# Reading a Minibinder Interface on a DUF6970 Protein

Let's begin with the surface the binder covered. On our target, a DUF6970 domain-containing protein from Bacteroidota, it was almost all loop. One stretch offered a phenylalanine beside a proline, and another offered two cysteines flanked by aspartates. The structures were computed, and every effect on binding was likewise a judgment from a model of the interface, never a measurement.

The target: MLLLILQSQSCNKERPVRVPGCIQDKIEAIQQFPKYNPPATVRRYLYRNNYVYLFSSDCCDQFNYVYDKNCAIICAPSGGISGKGDGRCSNFFTVATEETLIWQDTR

The starting minibinder, 75 residues long: QNIYERIYDRGKRMYDFFKKKRKEKGLSTKEIEKEFKLFKKEFEKIKKLGASEKVKILLARELVEKFIEFLKENQ

Computed backbone of the complex, before any changes:
């Protein structure tokens, strides 16, 4: 007798996403300080065959850094005074795929 | 909504956070309250400068980040 185990029938985007331990530590560190304006987000992308993690910054022309799974900085594809990041990955949003919201600060 | 208000509010949020942390530790808030008053005075002076808006915004951001650095070093 087979059981119907598919119980997720909602449009809810809630699904388990495995996050490297150091990325989770960075998320927890953000929560030890005042809420960002705008609220912080972490998005995962597939970039050059690797999952990478884009962290939004607090206000006022700060870089938004992309980290690899070991939490090394790859680049800032956005932010800064120009809004165009640090110049190390100007094509990031054109090349990266599989954008996934990992976490958003809802405090 | 105003860029100056957003820059100021970033400094204010950090001040309120560190002030609360010091109170929770039973520590005096007098030194950071004094520095916050100075920060407010300097912020208003920047807004009234005769420089371009681009220069004034840069100075305001620098002032706020130096103030936040002070808060972090004096927690």
């Amino acid at each position: 007798m087979l059981l119907l185990i598919l119980q997720s029938q909602s449009c809810n985007k809630e699904r388990p996403v495995r996050v490297p331990g150091c990325i989770q530590d960075k998320i927890e560190a953000i929560q030890q300080f005042p809420k960002y304006n705008p609220p912080a987000t972490v998005r995962r992308y597939l970039y050059r065959n690797n999952y990478v993690y884009l962290f939004s910054s607090d206000c006022c022309d700060q870089f938004n850094y992309v980290y690899d799974k070991n939490c090394a900085i790859i680049c800032a594809p956005s932010g800064g005074i120009s809004g165009k990041g640090d110049g190390r990955c100007s094509n990031f949003f054109t090349v990266a795929t599989e954008e996934t919201l990992i976490w958003q600060d809802t405090r | 909504q105003n860029i100056y208000e957003r820059i100021y509010d970033r400094g204010k949020r950090m001040y309120d956070f560190f002030k609360k942390k010091r109170k929770e530790k039973g520590l005096s808030t007098k030194e950071i309250e004094k520095e916050f008053k100075l920060f407010k005075k300097e912020f208003e002076k920047i807004k009234k400068l005769g420089a371009s808006e681009k220069v004034k915004i840069l100075l305001a951001r620098e002032l706020v980040e130096k103030f936040i650095e002070f808060l972090k070093e004096n927690q």

From the binder's first helix, Met14, Phe17 and Phe18 lay over the target's Gln32 to Pro34, while Ile7, Arg10 and Arg13 reached its Asp58 to Cys60. From the third helix, Arg61 met the target's Asp61. Each design made one mutation in the best sequence so far, which I'll call the template.

## Design 1: I57R

If I57R were made, binding to the target would be expected to improve. Ile57, on the binder's third helix, had no stable partner, whereas arginine formed a salt bridge with the target's Asp61. The binder's Ile3 also settled against the target's Cys60. A long, positive side chain apparently reached an acid that isoleucine could not use. This became the template.

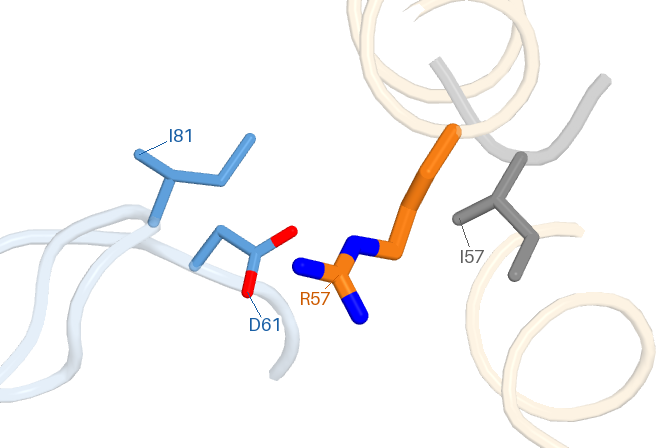
The I57R site, with the old side chain in gray, the new one in orange, and the target's Asp61 and Ile81 in blue. Throughout, dashed lines are the polar contacts of just the one model drawn; the text follows the consensus of the predictions, so the two can differ.

## Design 2: R13H

When the binder took on R13H, its predicted engagement was severely impaired. Arg13, on the first helix, had made a salt bridge with the target's Asp58 and a hydrogen bond to its Lys35 backbone. With histidine, the binder could not be placed reliably. I suspect a shorter, mostly neutral ring was a poor fit for both jobs.

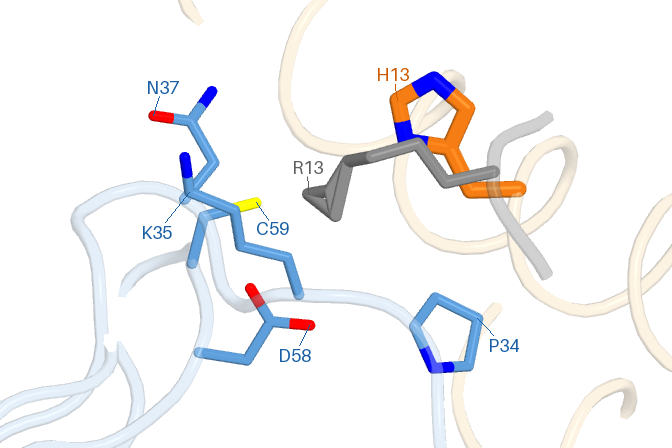
R13H beside the target's Lys35, Asn37 and Asp58.

## Design 3: F17M

Next came F17M, and modelled binding was greatly diminished by it. The binder's Phe17 had rested on the target's Phe33 and Pro34, and methionine left the complex without a trustworthy arrangement. Flat aromatic faces stack well on proline, which a flexible chain presumably could not imitate.

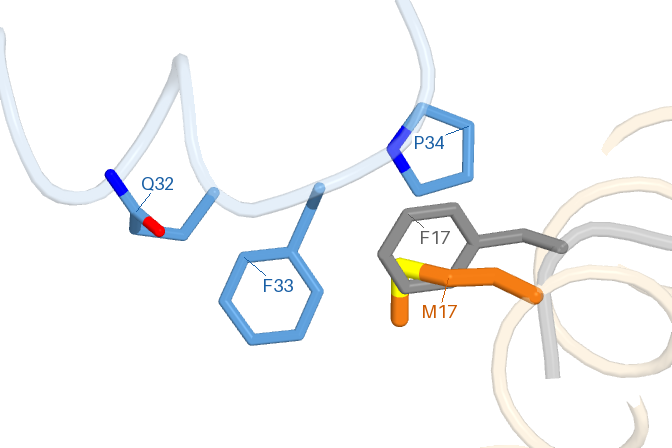
F17M with the target's Gln32, Phe33 and Pro34.

## Design 4: F17Y

Versus the template, the F17Y variant was predicted to be the weaker binder. Tyrosine stayed on the target's Pro34 and hydrogen-bonded to its Gln32 backbone, but let go of its Phe33. Elsewhere, the binder's Leu58 met the target's Ile81. The new contacts seemingly did not repay the lost packing, and the template kept phenylalanine.

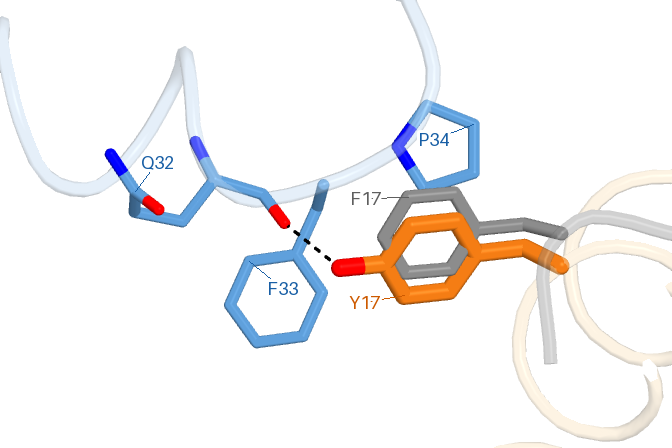
F17Y near Gln32, Phe33 and Pro34 of the target.

## Design 5: M14Y

My read on M14Y was a large gain in predicted affinity. On the first helix, Met14 had touched only the target's Pro34, while tyrosine covered both that proline and the neighbouring Phe33. Its broad, rigid ring probably matched this pair of rings better. The template now carried I57R and M14Y.

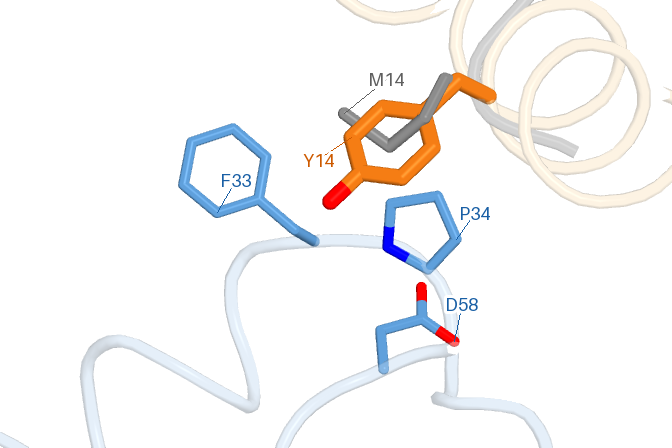
M14Y with the target's Phe33, Pro34 and Asp58.

## Design 6: R61L

If R61L were made, predicted binding would be essentially untouched. In this template, the binder's Arg61 leaned on the target's Asp61 without the salt bridge it had at the start. Leucine lay against the target's Cys60 instead. That looked like an even trade, suggesting the charge was dispensable, and the template stayed as it was.

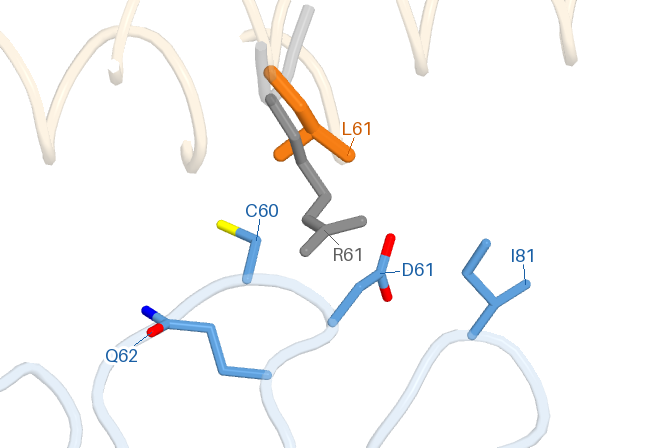
R61L among the target's Cys60, Asp61, Gln62 and Ile81.

## Design 7: F17D

Once the binder took on F17D, its computed engagement was badly impaired. Aspartate kept the target's Pro34 but lost its Phe33. The binder's Lys21 gained a hydrogen bond to the target's Gln32 backbone, while the binder's Arg6 and Arg61 came off the target's Cys59 and Asp61, respectively. A small, charged group gives up water reluctantly, which likely made it unsuitable for this nonpolar patch.

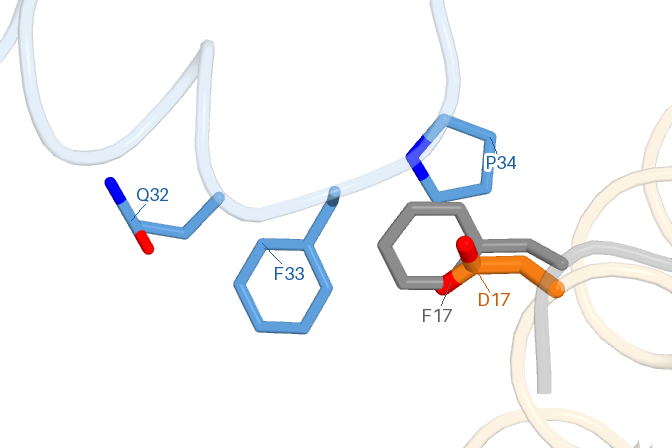
F17D alongside the target's Gln32, Phe33 and Pro34.

## Design 8: Y14Q

Here Y14Q was examined, and predicted binding fell sharply. Glutamine held the target's Pro34 but not its Phe33, much as methionine had. A new hydrogen bond from the binder's Arg10 to the backbone of the target's Cys59 did not compensate. Covering both rings again seemed to be what tyrosine contributed.

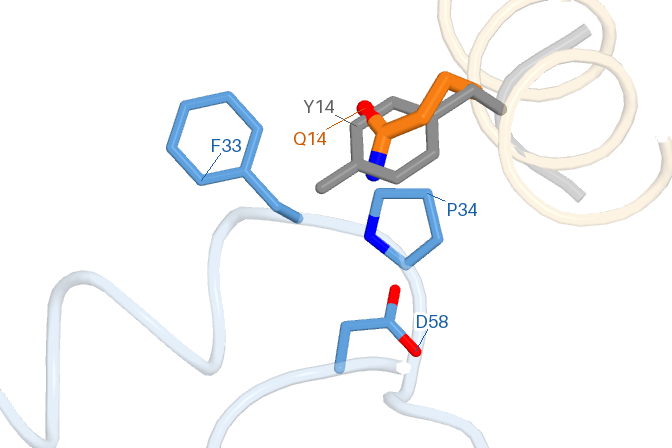
Y14Q near the target's Phe33, Pro34 and Asp58.

## Design 9: F17L

Against the template, F17L was modelled as the weaker binder. Notice that leucine still touched the target's Phe33 and Pro34. The binder even added contacts, with its Arg13 against that proline and its Lys21 hydrogen-bonded to the target's Gln32 backbone. The contacts alone did not explain the loss, though a branched side chain may have fitted less snugly than a flat one.

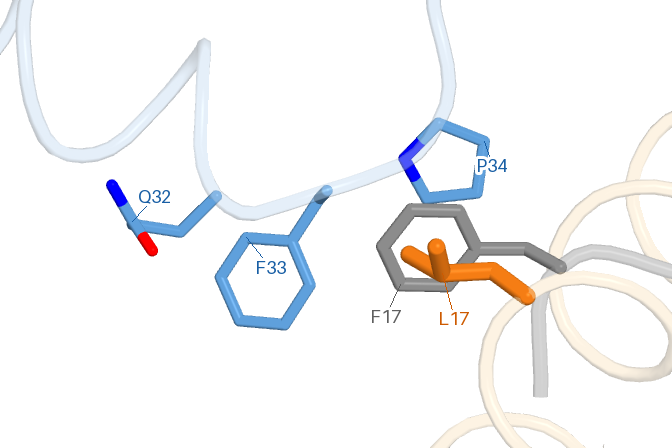
F17L beside Gln32, Phe33 and Pro34 of the target.

## Design 10: R13A

I read R13A as a loss in expected affinity. Alanine only grazed the target's Pro34, giving up the bonds to its Lys35 backbone and Asp58, which was the likely cost. The binder's Arg10 replaced its Arg6 against the target's Cys59, and its Lys54 met the target's Ile81. Alanine's setback was milder than histidine's, although the two were made in different templates.

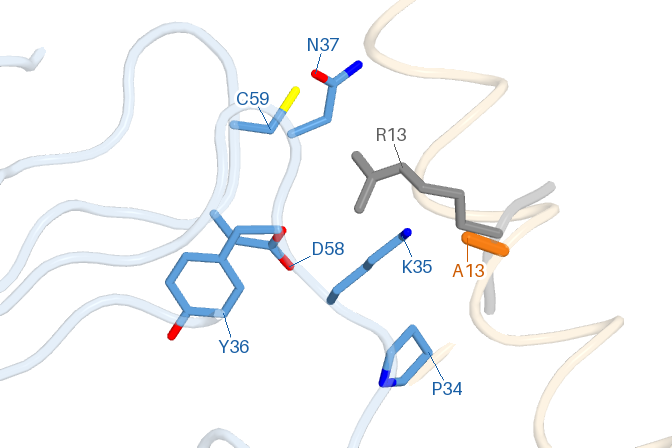
R13A with the target's Pro34, Lys35 and Asp58.

## Design 11: K54G

Were K54G made, binding would be expected to stay about the same. Neither lysine nor glycine at this third-helix position held a lasting contact with the target, so there was probably little to lose. The binder's Arg6 slipped off the target's Cys59 at no evident cost. The template kept lysine.

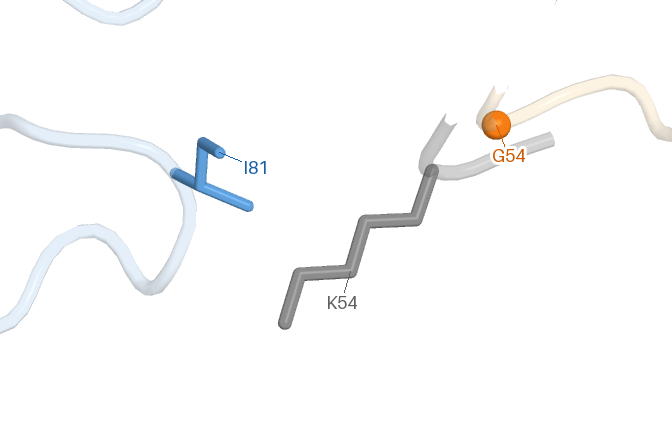
K54G and the target's Ile81.

## Design 12: Y14R

With Y14R in the binder, predicted engagement was heavily impaired. Tyrosine had covered the target's Phe33 and Pro34, but arginine yielded no dependable model of the complex, so there were no new contacts to interpret. My inference was that a flexible, charged side chain could not stand in for the aromatic ring.

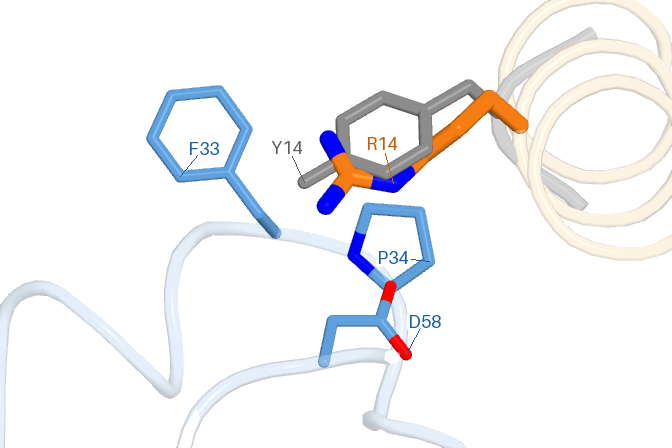
Y14R alongside the target's Phe33, Pro34 and Asp58.

## Design 13: R61K

Then R61K was examined, and computed binding was largely unaffected. Where arginine had simply rested against the target's Asp61, lysine formed a salt bridge with it and touched the adjacent Cys60. Why no gain? Surface salt bridges often barely repay the water they displace, and perhaps that applied here. Lysine was not carried forward.

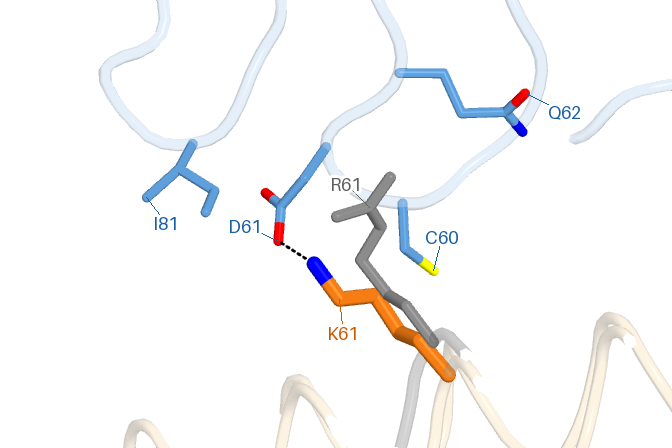
R61K near the target's Cys60, Asp61 and Gln62.

## Design 14: R61F

Compared with the template, R61F was predicted to be an equally good binder. The contact moved from the target's Asp61 to its Gln62. Arginine, leucine, lysine and phenylalanine had now fared alike at binder position 61, suggesting that none of their particular contacts was decisive. The template was unchanged.

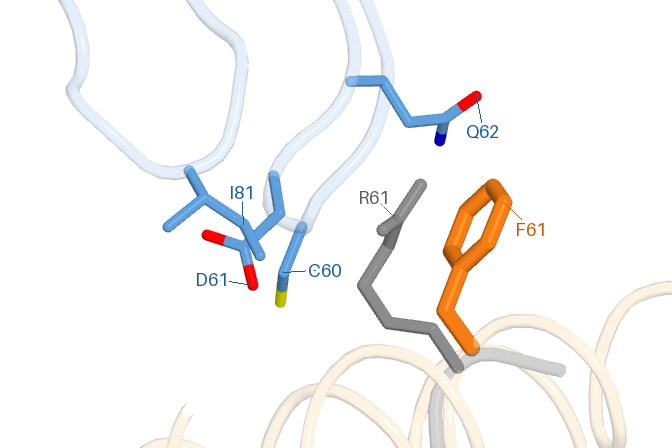
R61F beside the target's Cys60, Asp61 and Gln62.

## Design 15: F18I

My read on F18I was no real difference in predicted affinity. Phe18, on the first helix, had touched the target's Phe33, while isoleucine found no regular partner. At the target's Cys59, the binder's Arg10 took over from its Arg6. The ring at position 18 thus seemed peripheral, though it remained in the template.

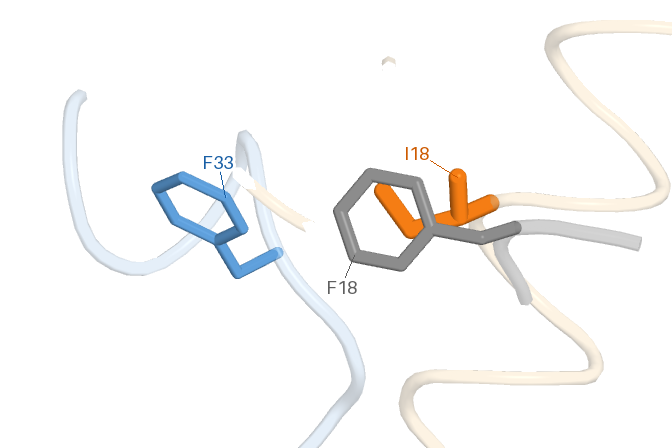
F18I and the target's Phe33.

## Design 16: K72Y

If K72Y were made, modelled binding would be seriously compromised. Both lysine and tyrosine at this third-helix position lay against the target's Phe33. With tyrosine there, however, the binder's Tyr14 and Phe18 both lost their hold on that residue. The added ring may have crowded out more useful packing, especially that of Tyr14.

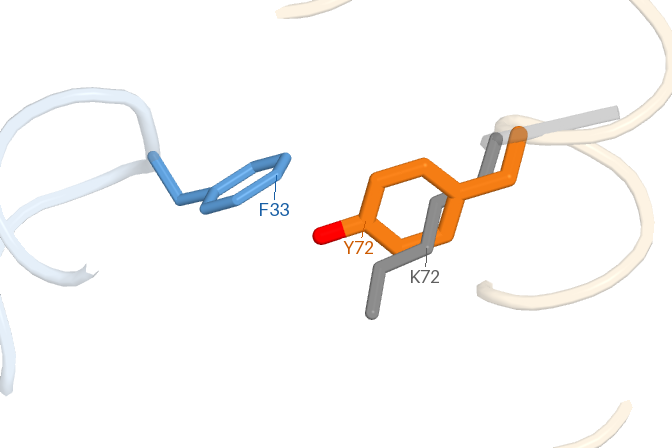
K72Y with Phe33 of the target.

## Design 17: R61N

When the binder took on R61N, its predicted engagement was enhanced. Asparagine hydrogen-bonded to the target's Asp61, where arginine had merely leaned on it. A polar bond alone could not be the explanation, since lysine's salt bridge had brought no gain. Perhaps the shorter side chain made its bond while giving up less freedom of motion. R61N joined I57R and M14Y in the template.

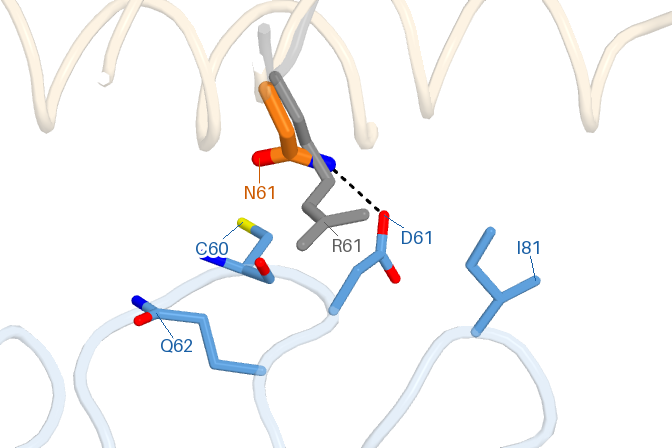
R61N among the target's Cys60, Asp61, Gln62 and Ile81.

## Design 18: R10M

Here R10M was examined, and it greatly diminished expected binding. The first helix's Arg10 had both lain against the target's Asp58 and formed a salt bridge with it. Methionine touched that aspartate and the adjacent Cys59, but had no charge to offer. Since the packing survived, the missing salt bridge was the likely cause, and arginine stayed.

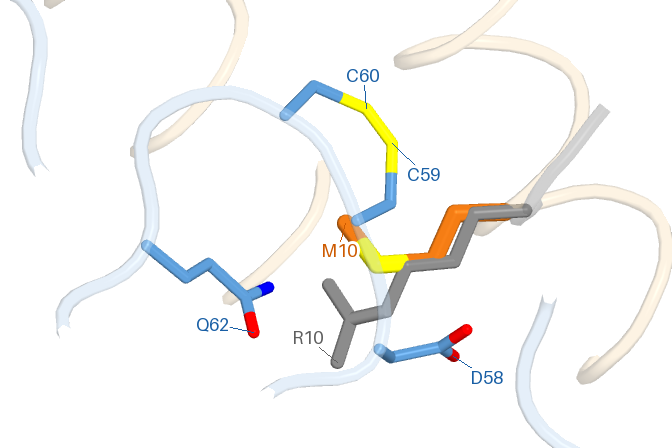
R10M near the target's Asp58, Cys59 and Cys60.

## Design 19: F18Y

Versus the template, F18Y was computed to bind about equally well. Tyrosine only brushed the target's Phe33, where phenylalanine had sat against it. As with isoleucine, loosening this contact seemed to matter little, and the mutation was not kept.

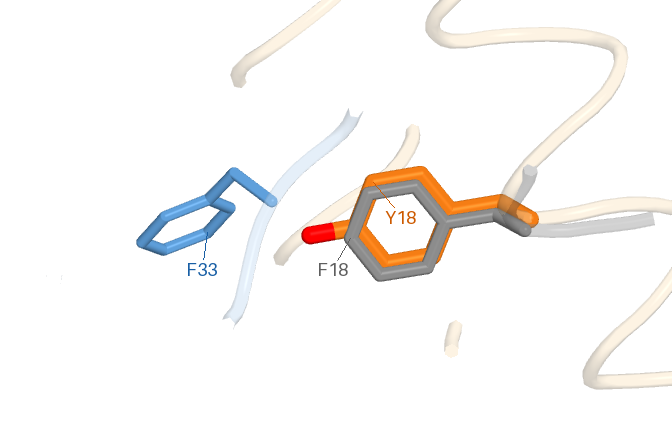
F18Y beside the target's Phe33.

## What this target wanted from a binder

The best overall was design 17, carrying M14Y, I57R and R61N. It was predicted to bind far better than the start, with a confidently modelled interface.

Its sequence: QNIYERIYDRGKRYYDFFKKKRKEKGLSTKEIEKEFKLFKKEFEKIKKLGASEKVKRLLANELVEKFIEFLKENQ

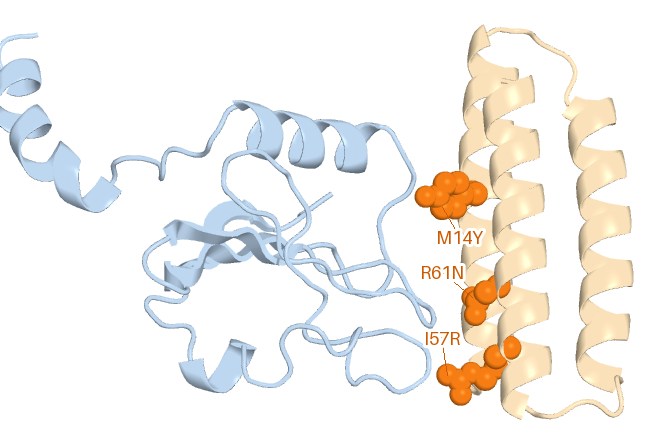
The whole final complex, with the target in pale blue, the binder in pale orange, and the side chains that differ from the start as orange spheres.

So what should you take away? Over the target's Phe33 and Pro34, the predictions favored aromatic rings that touched both residues: tyrosine at binder position 14 and phenylalanine at 17. Aliphatic, polar and charged alternatives fared worse, as did even tyrosine at 17. They also favored lysine over tyrosine at binder position 72, where another ring appeared to disturb that packing.

Along the acidic loop, the predictions favored arginines at binder positions 10 and 13 for the target's Asp58, with the latter also holding the target's Lys35 backbone. For the target's Asp61, they favored a salt-bridging arginine at binder position 57 and a short, hydrogen-bonding asparagine at 61.

Binder positions 18 and 54 tolerated what was tried. The things to avoid, on these predictions, were taking positive charge away from the target's Asp58 and replacing or crowding the binder's rings at 14 and 17.